# Nanobody design against chloroplast NAD(P)H-quinone oxidoreductase subunit I

The surface that the nanobody covered on chloroplast NAD(P)H-quinone oxidoreductase subunit I was a largely hydrophobic patch, formed by helical segments and their neighbouring loops. Every structure and outcome described here came from computational prediction, and none was measured.

Target sequence: MPITICWALSAQALKILREPINLALFRRPLGRVYVIPERCKECGFCWSFCPMDVLERSDEFNPNGYRYPKVKSGKENDCVNCKMCSLICPELAIYTVEVS

Starting nanobody: QVQLVESGGGLAQAGGSLRLSCAASGRSIDIHAEAWFRQPPGKEREFVAAGSSTDGRTYYADSVKGRFTISRDNAKNTVYLQMNSLKPEDTAVYYCAALIFDYDYYYPYEIYWGQGTQVTVSS

Backbone model:
């Protein structure tokens, strides 16, 4: 928010500055990761590009022999729903949704 | 606030080269990852290349592997796509995308998109 020293100019300007602040804007979205294992081809992009380091290669294989991503133990609440994993996945095998 | 501006597109001959640039505006930003996509005429947008700042890994679509190189200049907050050995099939609008943390807004990472730049390759 730019600091404006114009409050003395207009009561309407002061009202505008005070009304836009919505407490919901300070709540960061959290995400929940969903994986479609059978689509994954183990390119590794989702865990390489995750800014919160939420993802890792699982120890399990999908039916085509690929190790798909999973959420790291202890990081289930660290996803920020940035959607980078879904953007970068060439197989559309992973996505996130907002949780409150 | 943060804007991505592509440049460097245009007309090229088959076998030629072009270098696309994608400059991120913003005083206190971190580019965490970047990607290039393209939309050929009459087709859906498709992935071209991506890079991550955290581990330096890069990835390319099979159709451009060996011909295109993604790179970044962190001092300029600019991402590049070097396109060599161009083919008519490379004709498309090219878009850059970047996962950026903007410290001025104290907000988690968000994806920003450029406006697109046209690349046309004639035979």
């Amino acid at each position: 928010m730019p600091i404006t020293i114009c409050w003395a100019l207009s009561a309407q300007a002061l009202k505008i500055l005070r009304e836009p602040i919505n407490l919901a804007l300070f709540r960061r979205p959290l995400g929940r990761v969903y994986v479609i294992p059978e689509r994954c081809k183990e390119c590794g992009f989702c865990w390489s590009f995750c800014p919160m380091d939420v993802l890792e290669r699982s120890d399990e294989f999908n039916p085509n022999g690929y190790r798909y991503p999973k959420v790291k133990s202890g990081k289930e609440n660290d996803c920020v729903n940035c959607k980078m994993c879904s953007l970068i996945c060439p197989e559309l095998a992973i996505y996130t949704v907002e949780v409150s | 606030q943060v804007q991505l501006v592509e440049s460097g597109g245009g007309l090229a001959q088959a076998g030629g080269s072009l270098r696309l640039s994608c400059a991120a505006s913003g005083r206190s930003i971190d580019i965490h990852a970047e990607a290039w996509f393209r939309q050929p005429p009459g087709k859906e947008r498709e992935f071209v290349a991506a890079g991550s700042s955290t581990d330096g890994r890069t990835y390319y679509a099979d159709s451009v592997k060996g011909r295109f190189t993604i790179s970044r200049d962190n001092a300029k907050n600019t991402v590049y796509l070097q396109m060599n050995s161009l083919k008519p099939e490379d004709t498309a609008v090219y878009y850059c995308a970047a996962l950026i943390f903007d410290y001025d807004y104290y907000y988690p990472y968000e994806i920003y998109w450029g406006q697109g730049t046209q690349v046309t390759v004639s035979s």

Residues are numbered sequentially along each chain, without an antibody numbering scheme. In the starting model, the binder's A33, A50 and S52 gathered around target F49, and its H32 hydrogen-bonded to the backbone of that residue. CDR3 lay over the target's P51, M52 and M84, while the binder's framework residues F37, F47 and W113 covered target L87 and I88. A script chose the substitutions, and each variant was built on the running best and compared with it.

## 1. L99→M, Y107→F and Y109→E

With L99→M, Y107→F and Y109→E in CDR3, predicted binding was much weaker. The binder's L99 had rested against target P51, C82 and M84, and its Y109 against target P51 and M52, while Y107 had no consistent contact. The variant could not be placed reliably. Trading an aromatic ring for a charge beside nonpolar side chains was a plausible cause, though it was not tested alone.

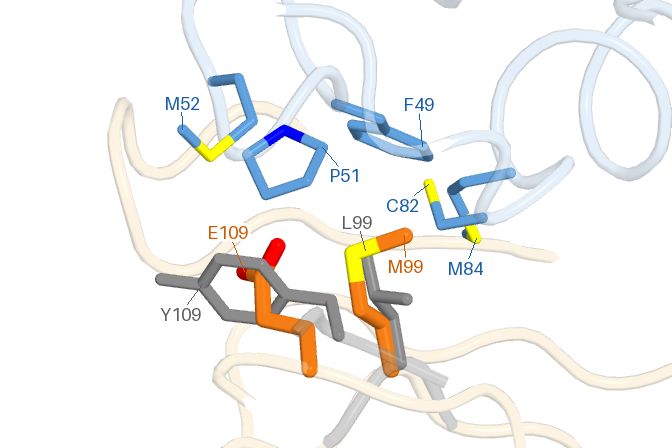
L99→M and Y109→E overlaid on the earlier pose near target P51, M52 and M84, with old side chains gray, new ones orange and target residues blue. Only one of the repeated predictions is pictured each time, with dashes for its possible hydrogen bonds; the description keeps to bonds found in a majority of the models.

## 2. S52→T and F101→Y

The variant carrying S52→T in CDR2 and F101→Y in CDR3 scored far below the starting design. The binder's S52 had touched target F49, and F101 had made no lasting contact. These substitutions added only a methyl and a hydroxyl group, yet no dependable pose emerged. The earlier contacts offered no clear explanation.

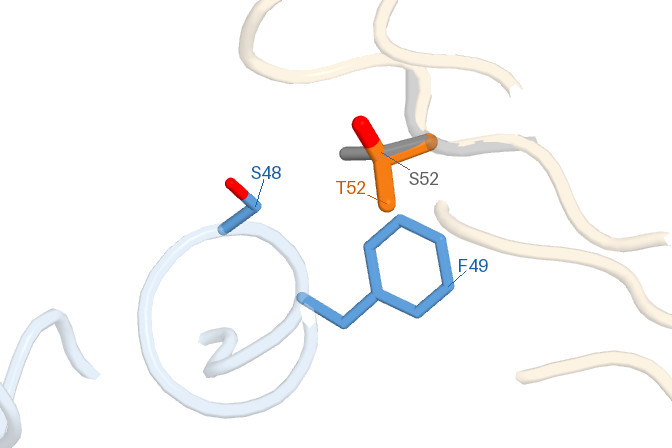
S52→T laid onto the earlier pose beside target S48 and F49.

## 3. L99→N and F101→Y

Pairing L99→N with F101→Y in CDR3 gave what was expected to be a much weaker binder. Asparagine is close to leucine in size but polar, so it may have been a poorer partner for target P51, C82 and M84. Binder position 101 had been away from the interface, and the new model was too uncertain to show contacts for either residue.

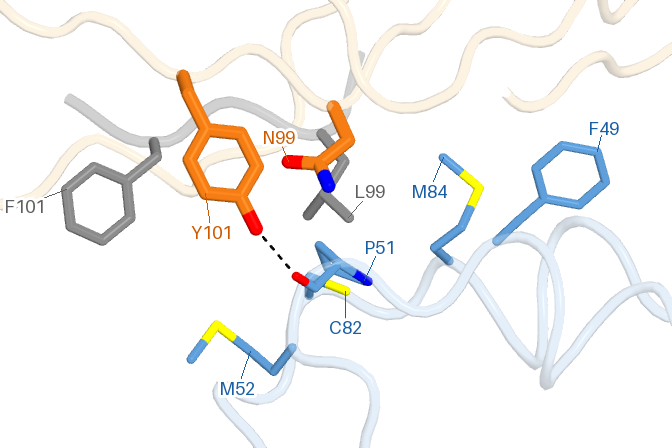
L99→N and F101→Y shown with target F49, P51, M52, C82 and M84.

## 4. A50→K and A97→L

Predicted binding was far weaker after A50→K in CDR2 and A97→L in CDR3. The binder's A50 had sat against target F49, and its A97 had just grazed target L87. The variant had no trustworthy placement. Both substitutions added bulk where a methyl group had fitted, and lysine also brought a charge toward an aromatic ring, so crowding or charge burial may have been responsible.

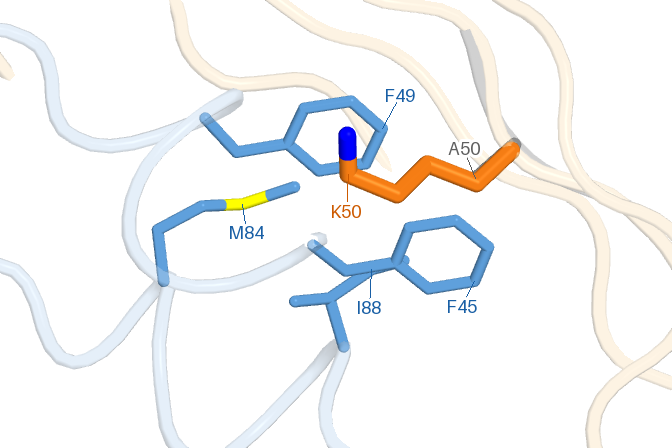
A50→K superimposed on the earlier pose among target F45, F49, M84 and I88.

## 5. S52→L, Y109→L and I111→F

Combining S52→L in CDR2 with Y109→L and I111→F in CDR3 produced a variant that scored well below the starting design. The original residues had met target F49, the P51 and M52 pair, and the M84 and L87 pair, respectively. All three replacements were hydrophobic, but the prediction found no convincing pose, suggesting that shape mattered here as well as nonpolar character.

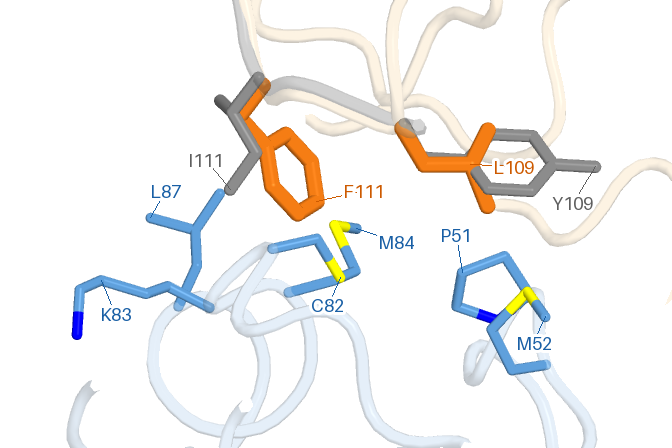
I111→F and Y109→L overlaid on the earlier pose near target P51, M52, M84 and L87.

## 6. G51→R, L99→N and F101→Y

With G51→R in CDR2 and L99→N and F101→Y in CDR3, predicted binding was stronger, and this variant became the running best. The binder shifted on the target. Its N99 kept only target M84 among leucine's three partners, and Y101 stayed clear of the interface. Elsewhere, binder H32 gained a contact with target C50, and binder Y59 formed a hydrogen bond to target S48.

The only difference from variant 3 was G51→R, so that substitution made the difference in this background. Yet the arginine only brushed target F49, as glycine had. Its effect was probably indirect, perhaps through the conformation of CDR2.

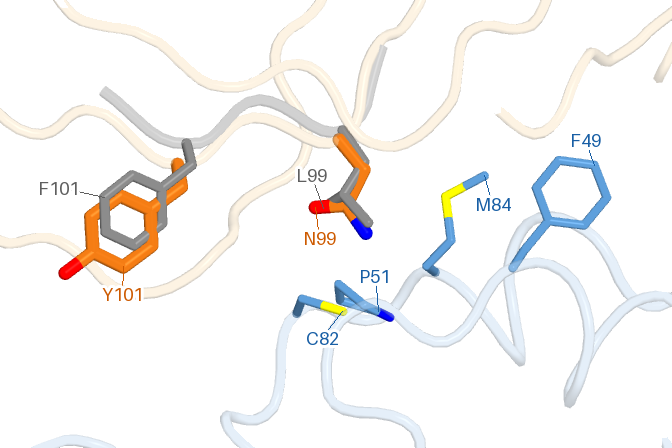
L99→N and F101→Y shown with target F49, P51, C82 and M84.

## 7. A33→F, D55→H and Y59→I

A33→F in CDR1, together with D55→H and Y59→I in CDR2, was expected to make a weaker binder than variant 6. In a shifted pose, the binder's F33 reached target M84 as well as F49, and its F47 picked up target F45. Binder position 55 stayed peripheral, moving from target S48 toward F49 and C50. The binder's I59 retained target F49 but lost the tyrosine's contact with F45 and its hydrogen bond to S48. Those losses may have outweighed the added packing.

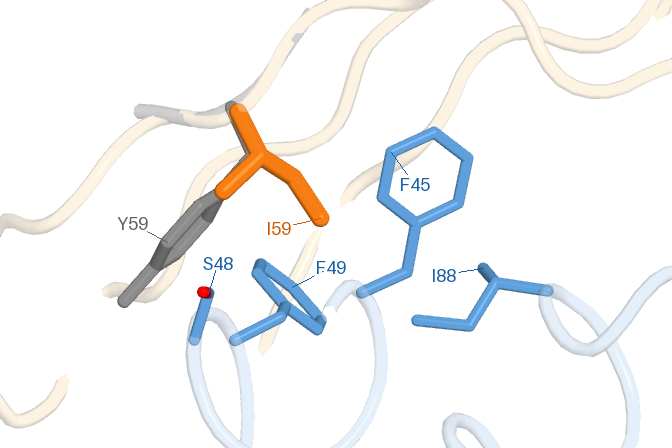
Y59→I near target F45, S48, F49 and I88, with the old binder laid onto the new pose.

## 8. R51→Y, Y105→F and Y109→W

The variant with R51→Y in CDR2 and Y105→F and Y109→W in CDR3 scored far below the running best. Binder position 51 still only skimmed target F49, position 105 remained without a stable partner, and W109 covered target P51 and M52 as tyrosine had. Contacts were even gained, between binder F47 and target F45 and from binder P108 and E110 to target R28. The contacts therefore did not account for the drop.

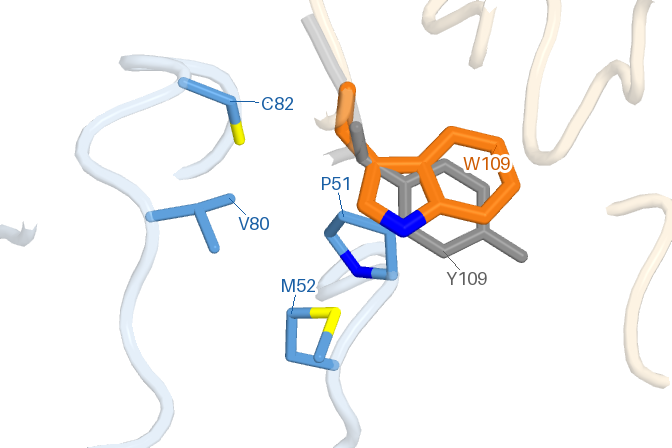
Y109→W beside target P51, M52, V80 and C82.

## 9. H32→E, E110→V and I111→L

Predicted binding became much weaker with H32→E in CDR1 and E110→V and I111→L in CDR3. The binder's H32 had hydrogen-bonded to the backbone of target F49 and lain against C50 and P51. Its I111 had met target M84 and L87, while E110 only grazed target C82. The variant could not be positioned with confidence. Glutamate lacks histidine's ring and normally cannot donate a side-chain hydrogen bond, which made it a plausible contributor.

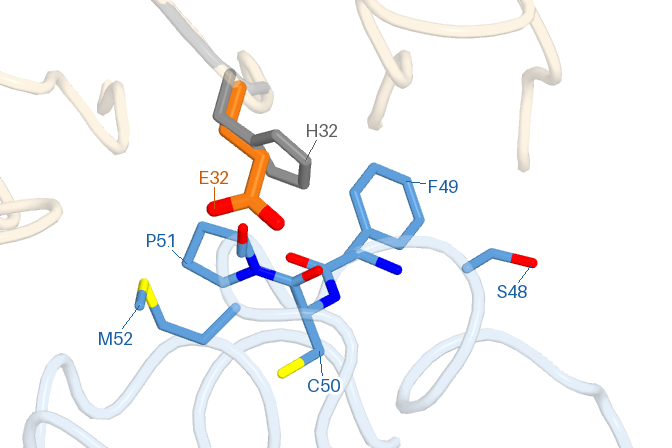
H32→E superimposed on the earlier pose near target F49, C50 and P51.

## 10. S52→T and R57→I

S52→T and R57→I, both in CDR2, gave what was expected to be a stronger binder, and it replaced variant 6 as the running best. The binder's S52 had hydrogen-bonded to the backbone of target S48, and its R57 had also bonded to that residue. Both bonds disappeared as the pose shifted. Binder T52 stayed against target F49, I57 had no regular partner, and I111 gained target K83.

These hydrogen bonds were evidently dispensable, and the new seating may have suited the hydrophobic patch better. Since S52→T had also appeared in variant 2, its value seemed to depend on the surrounding sequence.

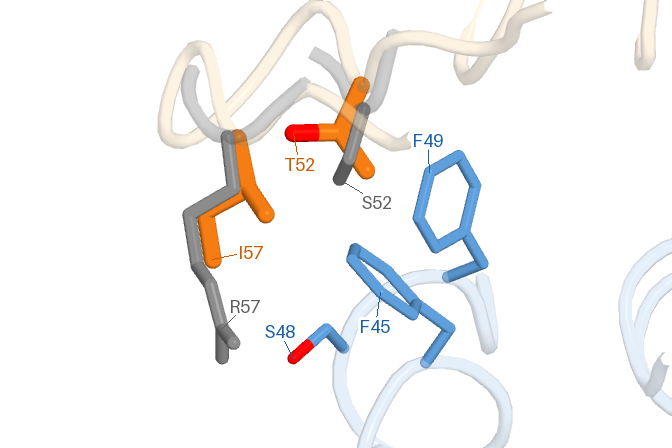
S52→T and R57→I near target F45, S48 and F49, with the old binder laid onto the new pose.

## 11. H32→Y, E34→H and T52→S

Introducing H32→Y and E34→H in CDR1 with T52→S in CDR2 left the variant scoring far below the running best, with no reliable pose. The binder's E34 had lacked a consistent contact, but H32 and T52 had both engaged target F49. A longer tyrosine may have been unable to reproduce histidine's bond to the target backbone, although the three effects could not be separated.

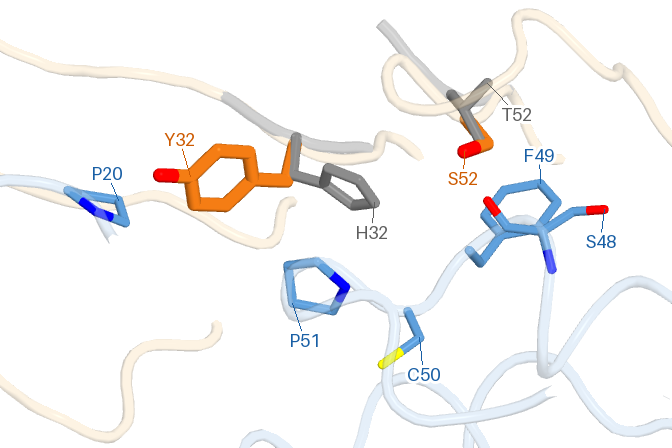
H32→Y and T52→S overlaid on the earlier pose near target S48, F49, C50 and P51.

## 12. Y101→F, Y103→L and Y106→D

Predicted binding was much weaker when CDR3 carried Y101→F, Y103→L and Y106→D. Binder positions 101 and 103 had no persistent target contact before or after. The binder's Y106 had leaned on target N22, whereas D106 formed a salt bridge with target R28 in a shifted pose. That charge pair was not enough to offset the other changes, and the tyrosines may have helped to shape the loop.

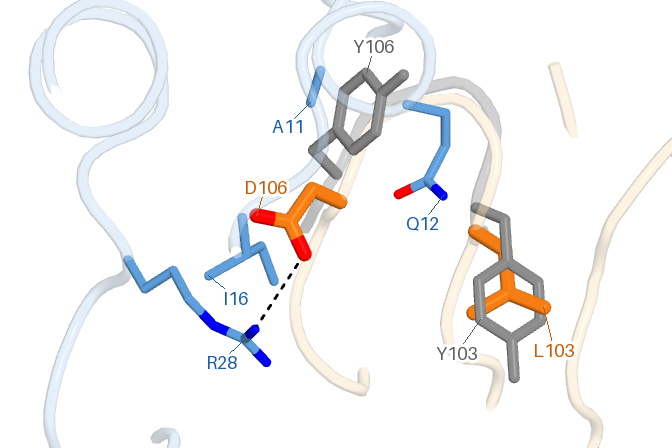
Y106→D and Y103→L with target A11, Q12, I16 and R28, the old binder laid onto the new pose.

## 13. R51→G and E110→S

With R51→G in CDR2 and E110→S in CDR3, the variant scored above variant 10 and became the running best. The restored glycine brushed target F49 just as arginine had. The binder's S110 lightly touched target C82, where glutamate had held no stable contact in variant 10. Such small differences did not explain the gain, though removing two charges near a nonpolar surface may have helped. The arginine that mattered in variant 6 was not needed in this sequence.

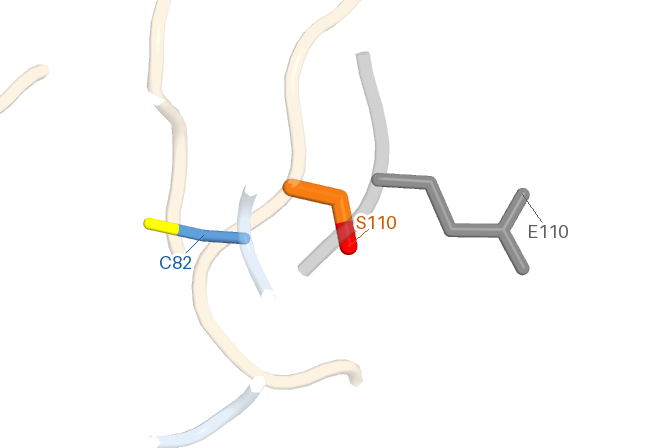
E110→S beside target C82.

## 14. T52→I, Y59→F and S110→G

A much weaker binder was expected from T52→I and Y59→F in CDR2 combined with S110→G in CDR3. The original residues had met target F49, F45 and, marginally, C82, respectively. Each substitution removed a hydroxyl group, and the variant had no credible pose. Isoleucine may have crowded target F49, or glycine may have loosened CDR3.

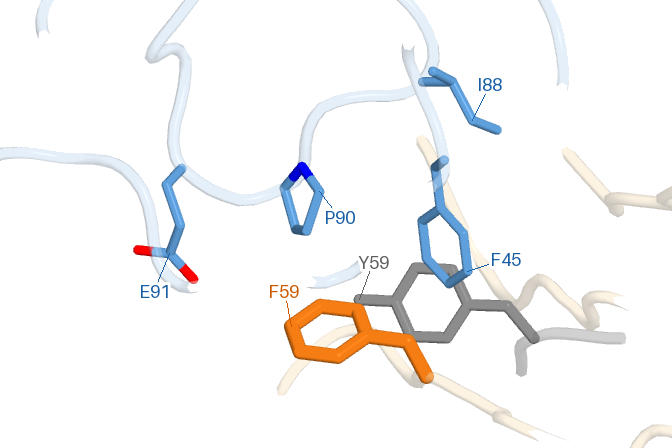
Y59→F shown with target F45, I88, P90 and E91.

## 15. H32→Y and T52→I

H32→Y in CDR1 and T52→I in CDR2 made predicted binding far weaker than that of variant 13. The binder's H32 had bonded to the backbone of target F49 and touched C50 and P51, while its T52 had also rested on F49. The resulting placement was too uncertain to interpret. Enlarging two neighbours of the same target residue may have disrupted a close fit.

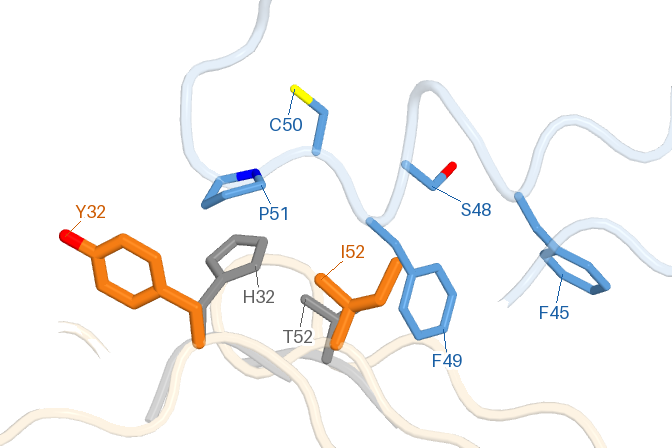
H32→Y and T52→I laid onto the earlier pose near target F49, C50 and P51.

## 16. T52→I and I57→Y

The CDR2 pair T52→I and I57→Y scored far below the running best. In variant 13, the binder's I57 had settled against target F45, with T52 against target F49. Both replacements were larger, and no dependable pose was found. Every variant containing T52→I fared this way, suggesting limited room at that position, although the substitution was never tested alone.

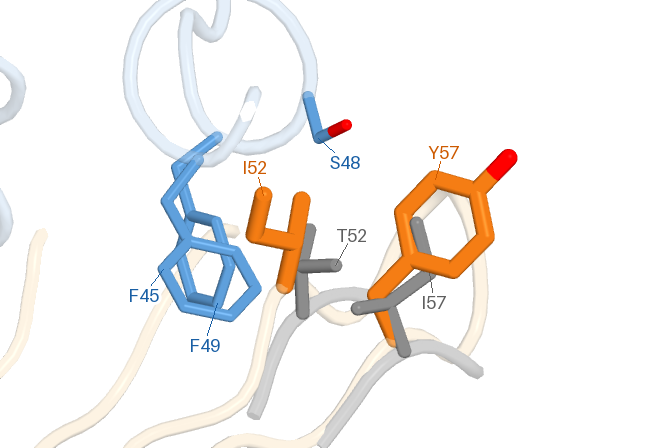
T52→I and I57→Y overlaid on the earlier pose near target F45, S48 and F49.

## What the target wants from a binder

Variant 13 was the best design overall, with much stronger predicted binding than the start and a modelled interface of moderate confidence. It carried S52→T, R57→I, L99→N, F101→Y and E110→S, with position 51 back at glycine.

Final nanobody: QVQLVESGGGLAQAGGSLRLSCAASGRSIDIHAEAWFRQPPGKEREFVAAGTSTDGITYYADSVKGRFTISRDNAKNTVYLQMNSLKPEDTAVYYCAANIYDYDYYYPYSIYWGQGTQVTVSS

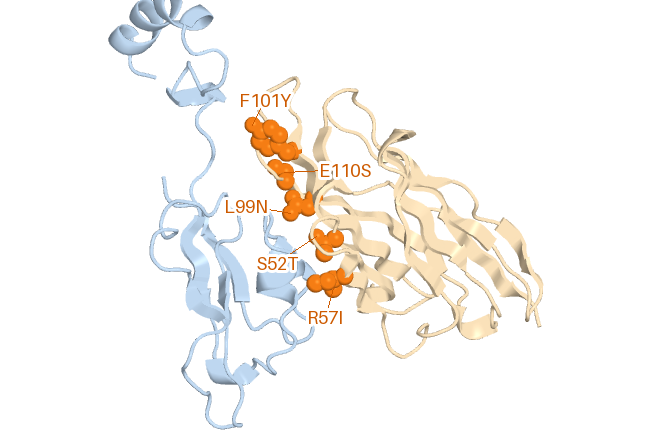
The whole final complex, with the target pale blue, the binder pale orange and the side chains that differ from the start shown as orange spheres.

The predictions favored a close, mostly nonpolar fit. Around target F49, they favored small binder side chains (A33, A50 and T52), with H32 bonding to the target backbone and touching C50 and P51. Target F45 was covered by the binder's I57 and Y59, and target P51 and M52 by its Y109. On the other helical patch, binder N99 met target M84, binder I111 met target K83, M84 and L87, and the framework aromatics F37, F47 and W113 covered target L87 and I88.

The predictions disfavored variants that replaced the binder's H32, Y59, Y109 or I111, or that put bulky side chains at its positions 33, 50 or 52. An extra contact or a salt bridge to target R28 did not ensure a gain. Because substitutions always came in groups, these preferences remained inferences, and several depended on the rest of the sequence.